The starting design was a nanobody whose three CDR loops lay across a partly hydrophobic, partly acidic surface of its target, an SgcJ/EcaC family oxidoreductase from Kineosporia. All structures and outcomes described here were computed predictions, not laboratory measurements.

Target sequence: MEQTVETLSAVASRMGRAWNDGDAAGFFADFAEDGKLVEFEGTIGQGRQALVQAQTPLFETVLKGSRLVDSSVEFAEIVQPGVGIVHHRAVLLMAGETDPLPTRYLSQLYVLHWRDERWQIVALHNSRVLSFRSIAQLDALAG

Starting nanobody sequence: EVQLVESGGGVVQPGGSLRLSCVASRIPVELLSMAWYRQTPGNQRDWLATINRNGRPRYADSVKGRFTVSRDNAKNTVYLQMNSLRPEDTALYYCRDSFEVYWGQGTLVTVSS

Structure prediction before any mutation:
């Protein structure tokens, strides 16, 4: 495997396919052993094995049959030798949904190291893209 | 099928306390970040508190200092401890998961003299 923008971008694509297969091990396969996931609600998950263990029952319950659609790598950049960043967008549809809730538009920033002849995710921030309507809804809920 | 069930509501005088429970079934609650909301007739649901999977709570300014959210993963339950209750706290109280997939039926809290 080569250290290129193409191989860097492919990390996000593999994760999307693994999600759509309900494959927790595949979804986190490119995480470094001590990689971190920061979720939109502030939860920090740490460690590839722990992330797989937590995700597996989610794919059996709340996320069963969910899909990532409209996936796009907005940029991928090798910022210095052995260090890459990827920005990825997708839309999360739960099982049976034809239209996502306003909070299901994902915006993800990856930080990656090149180690052992592959890109490894050392940190992923999984956030949301909100519209003006969605912001007004959040302000009303916060009350 | 996964369900969230709220309980612990009731009638209480101003200044009183109640503890609400949200029990999850068919999913370990430790996999979920959980939030509490309340609703009065004719109004939108108001967010009150969230507790994430790491146990870190957050609160709306209107309840900060009076309400405490907590979790007991062994009992598959999230709690809302409500102290120094006021008549304006009268509402139907709901819990909800952070994926926004599940709602409970709610539990009614009435604060009246």
């Amino acid at each position: 495997m080569e250290q290129t923008v193409e191989t860097l971008s492919a990390v996000a694509s593999r994760m999307g396919r693994a999600w759509n297969d309900g494959d927790a091990a595949g979804f986190f396969a490119d995480f470094a052993e001590d990689g971190k996931l920061v979720e939109f609600e502030g939860t920090i998950g740490q460690g590839r094995q722990a992330l797989v263990q937590a995700q597996t029952p989610l794919f059996e319950t709340v996320l069963k049959g969910s899909r990532l659609v409209d996936s796009s790598v907005e940029f991928a950049e090798i910022v210095q030798p052995g260090v890459g960043i990827v920005h990825h967008r997708a839309v999360l549809l739960m099982a049976g949904e034809t239209d996502p809730l306003p909070t299901r538009y994902l915006s993800q920033l990856y930080v990656l190291h090149w180690r052992d002849e592959r890109w490894q995710i050392v940190a992923l921030h999984n956030s949301r893209v909100l519209s003006f309507r969605s912001i007004a809804q959040l302000d009303a809920l916060a009350g | 099928e996964v369900q969230l069930v709220e309980s612990g509501g009731g009638v209480v005088q101003p200044g009183g306390s109640l503890r609400l429970s949200c029990v999850a079934s068919r999913i370990p609650v430790e996999l979920l970040s959980m939030a509490w909301y309340r609703q009065t007739p004719g109004n939108q649901r108001d967010w009150l508190a969230t507790i994430n999977r790491n146990g870190r709570p957050r609160y709306a300014d209107s309840v900060k200092g009076r309400f405490t959210v907590s979790r007991d993963n062994a009992k598959n339950t999230v709690y809302l401890q409500m102290n120094s209750l006021r008549p304006e706290d009268t509402a139907l109280y709901y819990c909800r998961d952070s994926f926004e997939v599940y709602w409970g039926q709610g539990t009614l809290v009435t604060v009246s003299s």

Residues were numbered sequentially along each chain, without an antibody scheme. In CDR3, F99 rested on a hydrophobic patch formed by target L58, V62, L63 and M94, assisted by binder V101 and Y102, while binder E100 reached target L101 and T103. In CDR2, N52, R53 and N54 gathered around target T43, and the arginine formed salt bridges with target E39 and E41. In CDR1, L31 leaned on target P57 and L58, and binder S33 hydrogen-bonded to target E41 and T43. Each round applied edits to the best binder so far, called the reference, and was judged against it.

Round 1 introduced N52→L/E100→G, replacing an asparagine that lay against target T43 and a glutamate that touched target L101 and hydrogen-bonded to T103. The variant ranked lower. The leucine met target E41, but the glycine made no lasting contact and the binder shifted. Losing the glutamate's hold may have contributed, although the edits were not separated.

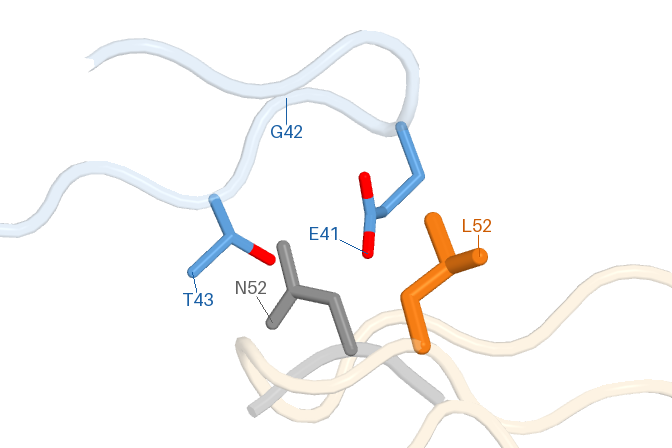
N52→L beside target E41, G42 and T43, with the old side chain in gray, the new one in orange and target residues in blue. Dashes in these pictures mark polar contacts in a single prediction; the text goes by what most predictions agree on, which may be fewer bonds.

Round 2 made the single edit S98→G, at a CDR3 serine that only grazed target F40 and E41. It was predicted to improve binding and became the reference. The glycine brushed only F40, the pose moved, and binder R53 lost its salt bridge to target E41. These contacts did not explain the gain; possibly glycine's backbone freedom let the loop settle more comfortably.

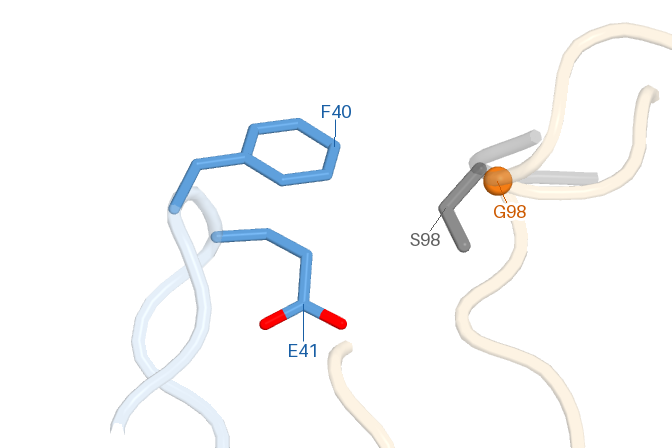
S98→G next to target F40 and E41.

In round 3, I27→F/S33→Y altered two CDR1 residues, an isoleucine skimming target L58, T61 and V62 and a serine hydrogen-bonded to target E41. The modelled interaction became much weaker. The phenylalanine contacted T61, and the tyrosine lay against target F40, E41 and L141 without the hydrogen bond. The added rings may have been too bulky, however much surface they touched.

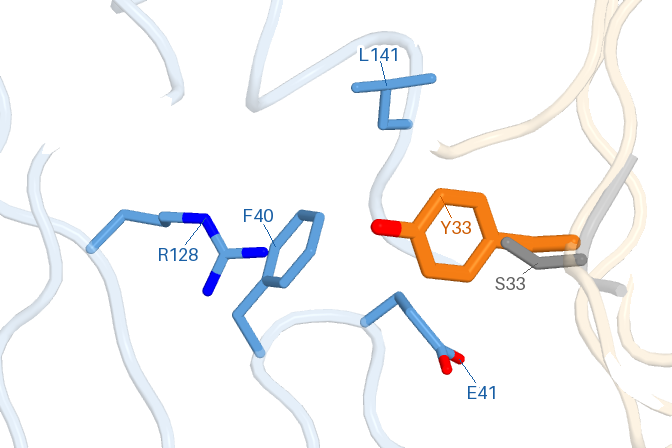
S33→Y among target F40, E41, R128 and L141.

Round 4 tested F99→H, at the ring seated on target L58, V62, L63 and M94. The design scored below the reference. Histidine preserved a backbone hydrogen bond to target R104 but lost L58 and M94, suggesting that a smaller, more polar ring covered this hydrophobic patch less well.

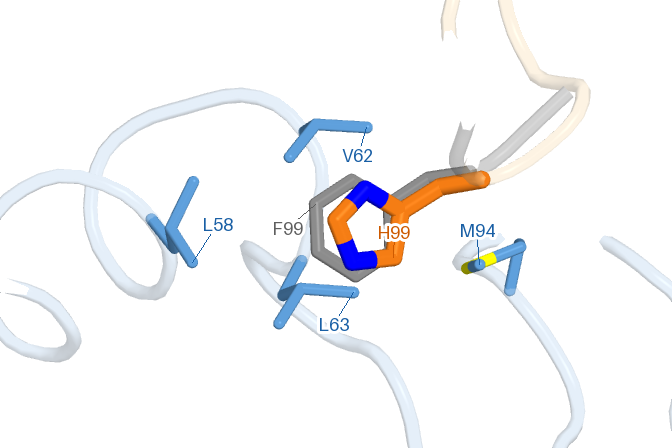
F99→H with target L58, V62, L63 and M94.

Round 5 brought N54→L to CDR2, where the asparagine touched target T43 and hydrogen-bonded to the backbone of target I44. The edit was predicted to impair binding. Leucine made only glancing contact with target E41, G42 and T43, so it apparently gave up a polar interaction without supplying useful packing in return.

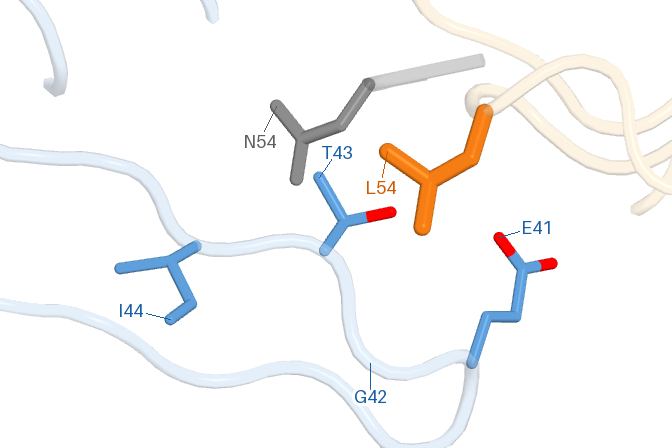
N54→L alongside target E41, G42, T43 and I44.

Round 6 combined V29→I/N52→L/N54→D/E100→G. The valine had no stable contact, the asparagines touched target T43 and bonded to the backbone of E41 and I44 respectively, and the glutamate engaged target T103 and R104. The variant ranked about level with the reference, which was retained. Binder L52 met E41 and binder D54 kept T43, while the isoleucine and glycine were unengaged. In the shifted pose, new CDR1 contacts with target L58, T61 and V62 may have offset the lost hydrogen bonds.

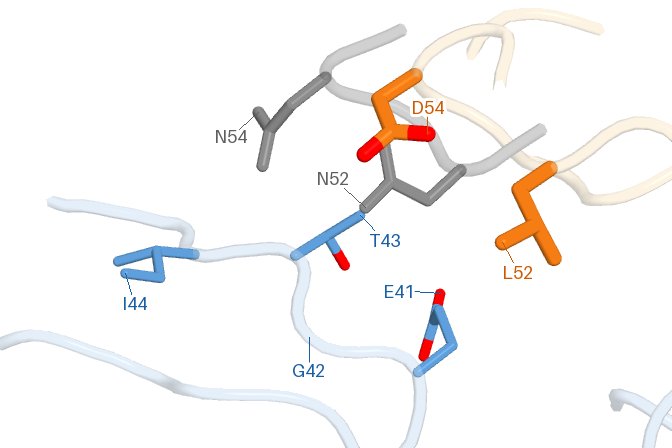
N52→L and N54→D near target E41, G42, T43 and I44.

Round 7 applied N52→T/R58→L/G98→S/F99→L. Beforehand, the asparagine contacted target E41 and T43, the arginine had no steady partner, the glycine grazed target F40, and the phenylalanine covered the hydrophobic patch. The result ranked far lower. The binder moved, its T52 scarcely reached the target, and its L99 missed target L58. Undoing the favorable glycine and removing the aromatic ring were both plausible causes.

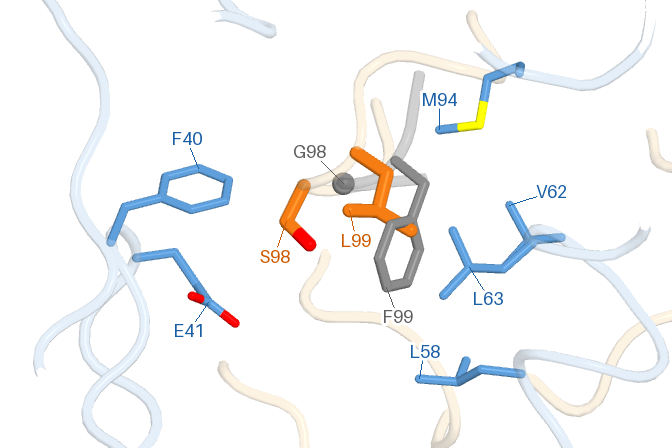
F99→L and G98→S with target F40, E41, L58, V62, L63 and M94.

In round 8, F99→W/E100→W replaced the ring on the hydrophobic patch and the glutamate bonded to target T103. This design was expected to be a much weaker binder. Binder W99 reached target L92, and binder W100 met target L101 and A142, but the hydrogen bonds to target T103 and R104 disappeared. Adjacent tryptophans probably displaced CDR3 from the position those bonds required.

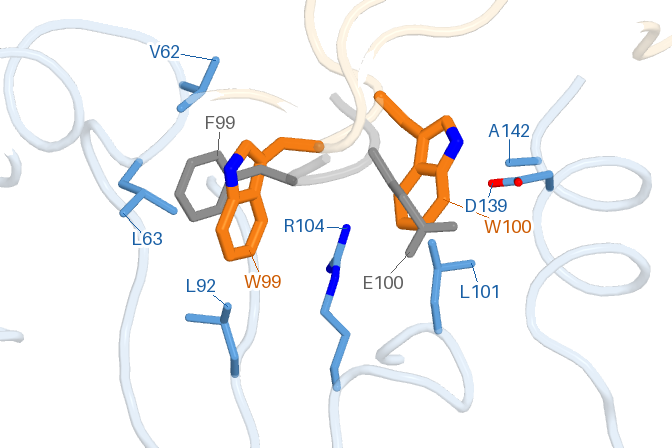
F99→W and E100→W amid target V62, L63, L92, L101, R104 and A142.

Round 9 tried I27→N/D97→V, at residues that lay only lightly against target V62, the isoleucine also brushing target L58 and T61. The variant scored far below the reference and could not be placed reliably on the target. No contacts could therefore be interpreted, though either original residue might have helped to shape its loop.

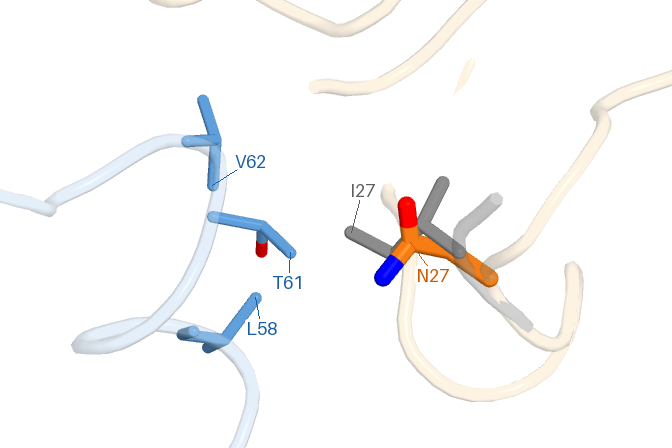
I27→N, overlaid on the earlier design's pose, near target L58, T61 and V62.

Round 10 introduced I27→L/L31→Y/N54→D/F99→Y. The isoleucine skirted the hydrophobic patch, the leucine touched target A54 and P57, the asparagine held target T43 and I44, and the phenylalanine occupied the patch. The modelled interaction became stronger, and all four edits were carried forward. Binder L27 now rested on target V62, binder Y31 added target L58, and binder Y99 exchanged L58 for target L92 while keeping the bond to R104. The aspartate hardly touched T43, but framework W47 gained a hydrogen bond to the backbone of target A140. Fuller coverage of the hydrophobic surface by CDR1 and CDR3 together was a likely explanation.

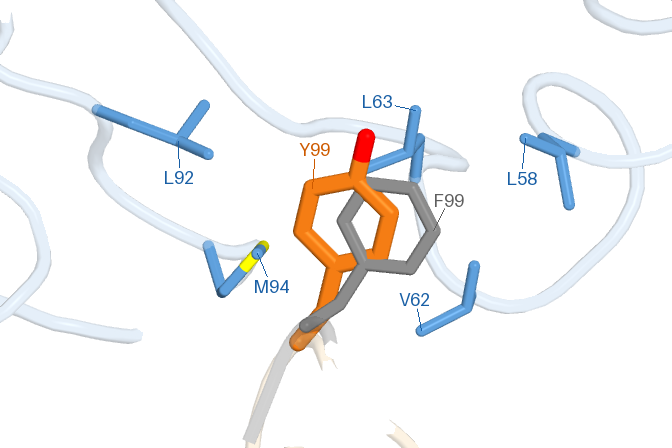
F99→Y against target L58, V62, L63, L92 and M94.

Round 11 paired L32→F/D54→L, changing a leucine that lay on target L58 and an aspartate at the fringe of target T43. The pair was predicted to impair binding severely, and no dependable pose emerged. Leucine at position 54 had already been unfavorable alone, and the larger ring may additionally have crowded CDR1.

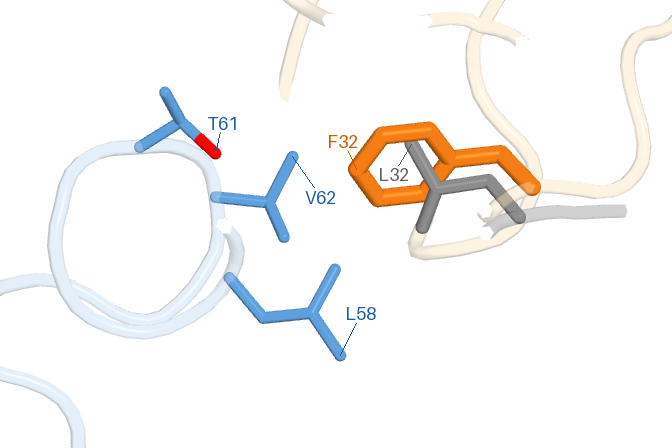
L32→F near target L58, T61 and V62.

In round 12, S33→N/N52→L replaced a serine hydrogen-bonded to target E41 and an asparagine that by then only brushed target E41 and T43. The design ranked higher and became the reference. Binder N33 kept the hydrogen bond, binder L52 settled against both target residues, and binder D54 closed onto T43. Leucine plausibly suited the nonpolar portions of these side chains, although its mixed showing in earlier combinations suggested a dependence on context.

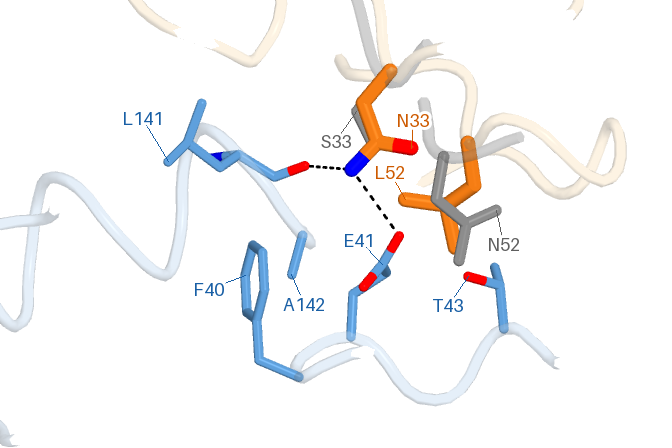
N52→L and S33→N with target F40, E41, T43, L141 and A142.

Round 13 tested T50→P/R53→K in CDR2. The threonine hydrogen-bonded to the backbone of target A140, and the arginine bridged target E39 and E41. The modelled interaction weakened. Proline, lacking a hydroxyl, lost the hydrogen bond, and lysine paired only with E39, perhaps because its compact charged group could not span both carboxylates. Either loss could have mattered.

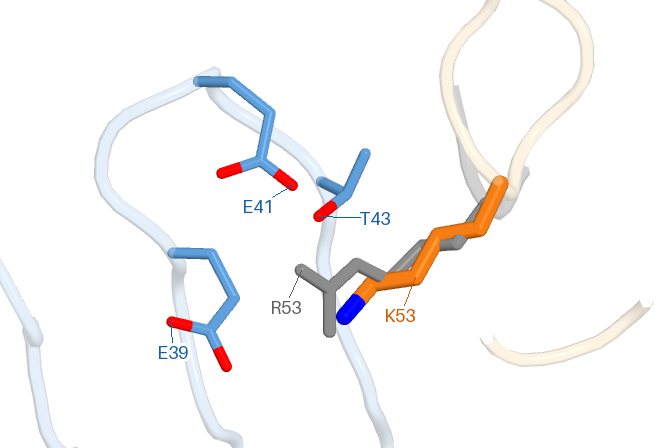
R53→K facing target E39, E41 and T43.

Round 14 made the edit Y99→E, where tyrosine covered target V62, L63, L92 and M94. The variant was expected to be a weaker binder. Glutamate formed a new salt bridge with target R128 but relinquished L63 and L92. The charge pair apparently did not repay the cost of placing a carboxylate on a hydrophobic surface.

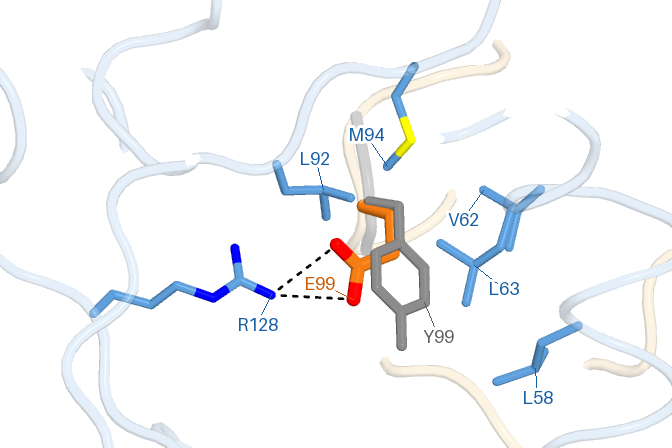
Y99→E among target L58, V62, L63, L92, M94 and R128.

Round 15 applied L27→I/P28→K/N33→S/Y99→F, at residues that engaged target V62, P57, E41 and the hydrophobic patch respectively. The design ranked much lower. Lysine found no stable partner, serine barely reached E41, and the isoleucine and phenylalanine turned to target L58 at the expense of V62 and L92. Three edits restored starting residues, so the decline may have combined surrendered gains with loss of the proline's packing and rigidity.

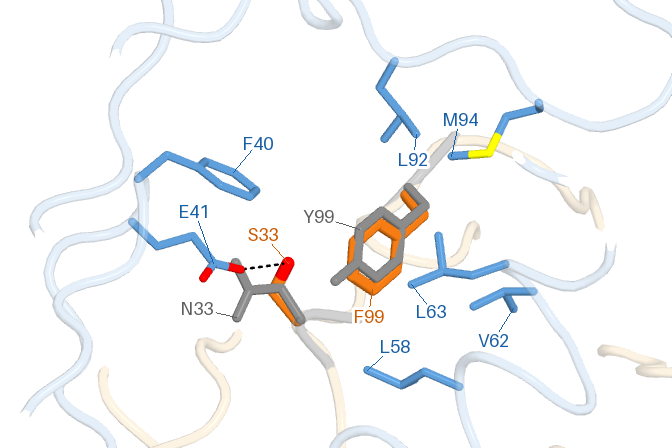
Y99→F and N33→S beside target F40, E41, L58, V62, L63, L92 and M94.

In round 16, R53→S/R58→E exchanged two arginines, the first paired with target E39 and E41, the second lying along target A142 and G143 and bonded to the A142 backbone. The variant scored below the reference. Serine merely grazed target T43, and glutamate held no contact. Removing long, positive side chains probably made CDR2 a poorer match for this acidic region.

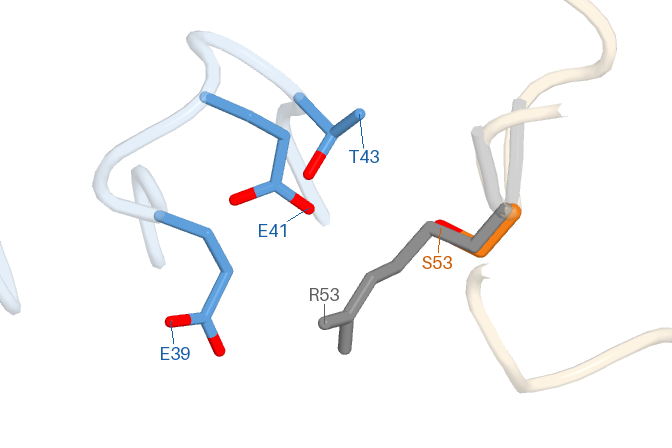
R53→S opposite target E39, E41 and T43.

Round 17 combined Y31→P/N33→A/D54→E/Y102→E. The first tyrosine lay over target A54, P57 and L58, the asparagine bonded to target E41, the aspartate touched target T43, and the second tyrosine touched target V62. Binding was predicted to be greatly impaired, and the binder's placement became uncertain. The loss of two aromatic contacts and a hydrogen-bonding group was a reasonable, though unresolved, explanation.

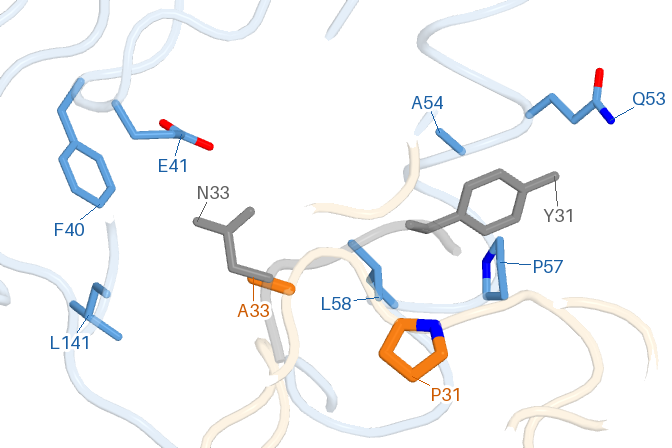
Y31→P and N33→A, overlaid on the earlier design's pose, with target F40, E41, A54, P57 and L58.

Round 18 introduced T50→I/Y102→K, replacing the threonine bonded to target A140 and the tyrosine resting on target V62. The design scored far below the reference. Neither new residue maintained contact with the target, presumably because isoleucine could not supply the hydroxyl's hydrogen bond and lysine was ill suited to a valine surface.

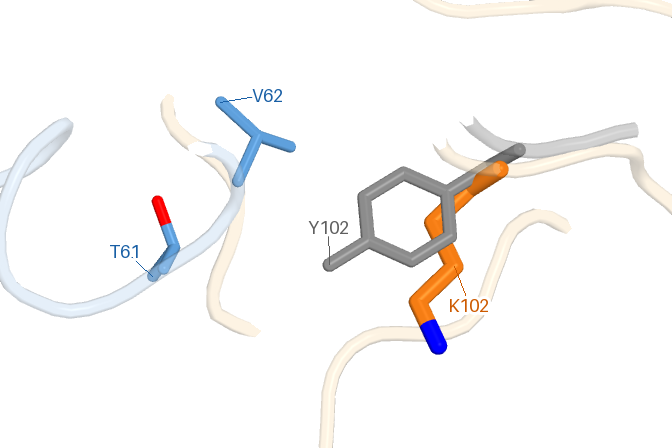
Y102→K next to target T61 and V62.

The best design overall was the one from round 12, carrying I27→L/L31→Y/S33→N/N52→L/N54→D/S98→G/F99→Y. It ranked far higher than the starting nanobody, and its interface was predicted with confidence.

Final nanobody sequence: EVQLVESGGGVVQPGGSLRLSCVASRLPVEYLNMAWYRQTPGNQRDWLATILRDGRPRYADSVKGRFTVSRDNAKNTVYLQMNSLRPEDTALYYCRDGYEVYWGQGTLVTVSS

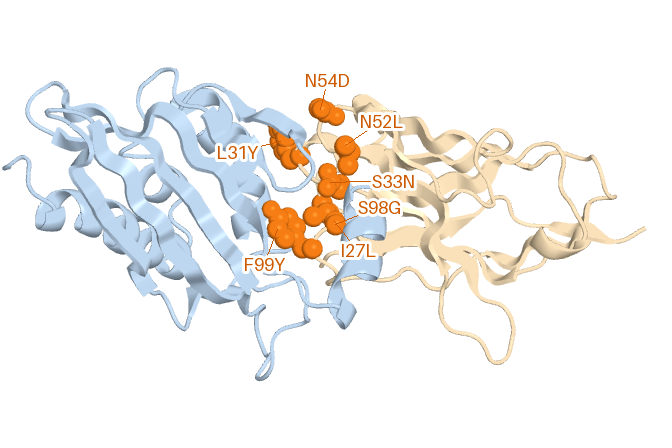
The whole final complex, with the target in pale blue, the binder in pale orange and side chains that differ from the start as orange spheres.

Taken together, the predictions favored a binder that covered the target's hydrophobic surface from P57 and L58 through V62 and L63 to L92 and M94. Binder position 99 was central and did best with phenylalanine or tyrosine, supported by L27, P28, Y31, L32, V101 and Y102. Glycine at binder position 98 was the only improvement isolated by a single edit. Around target E39, E41 and T43, the favored arrangement was a compact hydrogen-bonding residue at binder position 33, leucine at 52 when accompanied by N33, arginine at 53 and a short polar side chain at 54. Binder W47, T50 and R58 added hydrogen bonds to the target's C-terminal backbone, while binder E100 held target T103 and R104, although one combination tolerated its removal.

The predictions disfavored histidine or glutamate at binder position 99 and leucine at 54, each tested alone. Evidence from combined edits also argued against large rings at 27, 32 and 33, paired tryptophans at 99 and 100, charged residues at 102, and removal of T50 or R53. Additional contacts alone were a poor guide, since the preferred designs extended hydrophobic coverage while keeping the main polar anchors in place.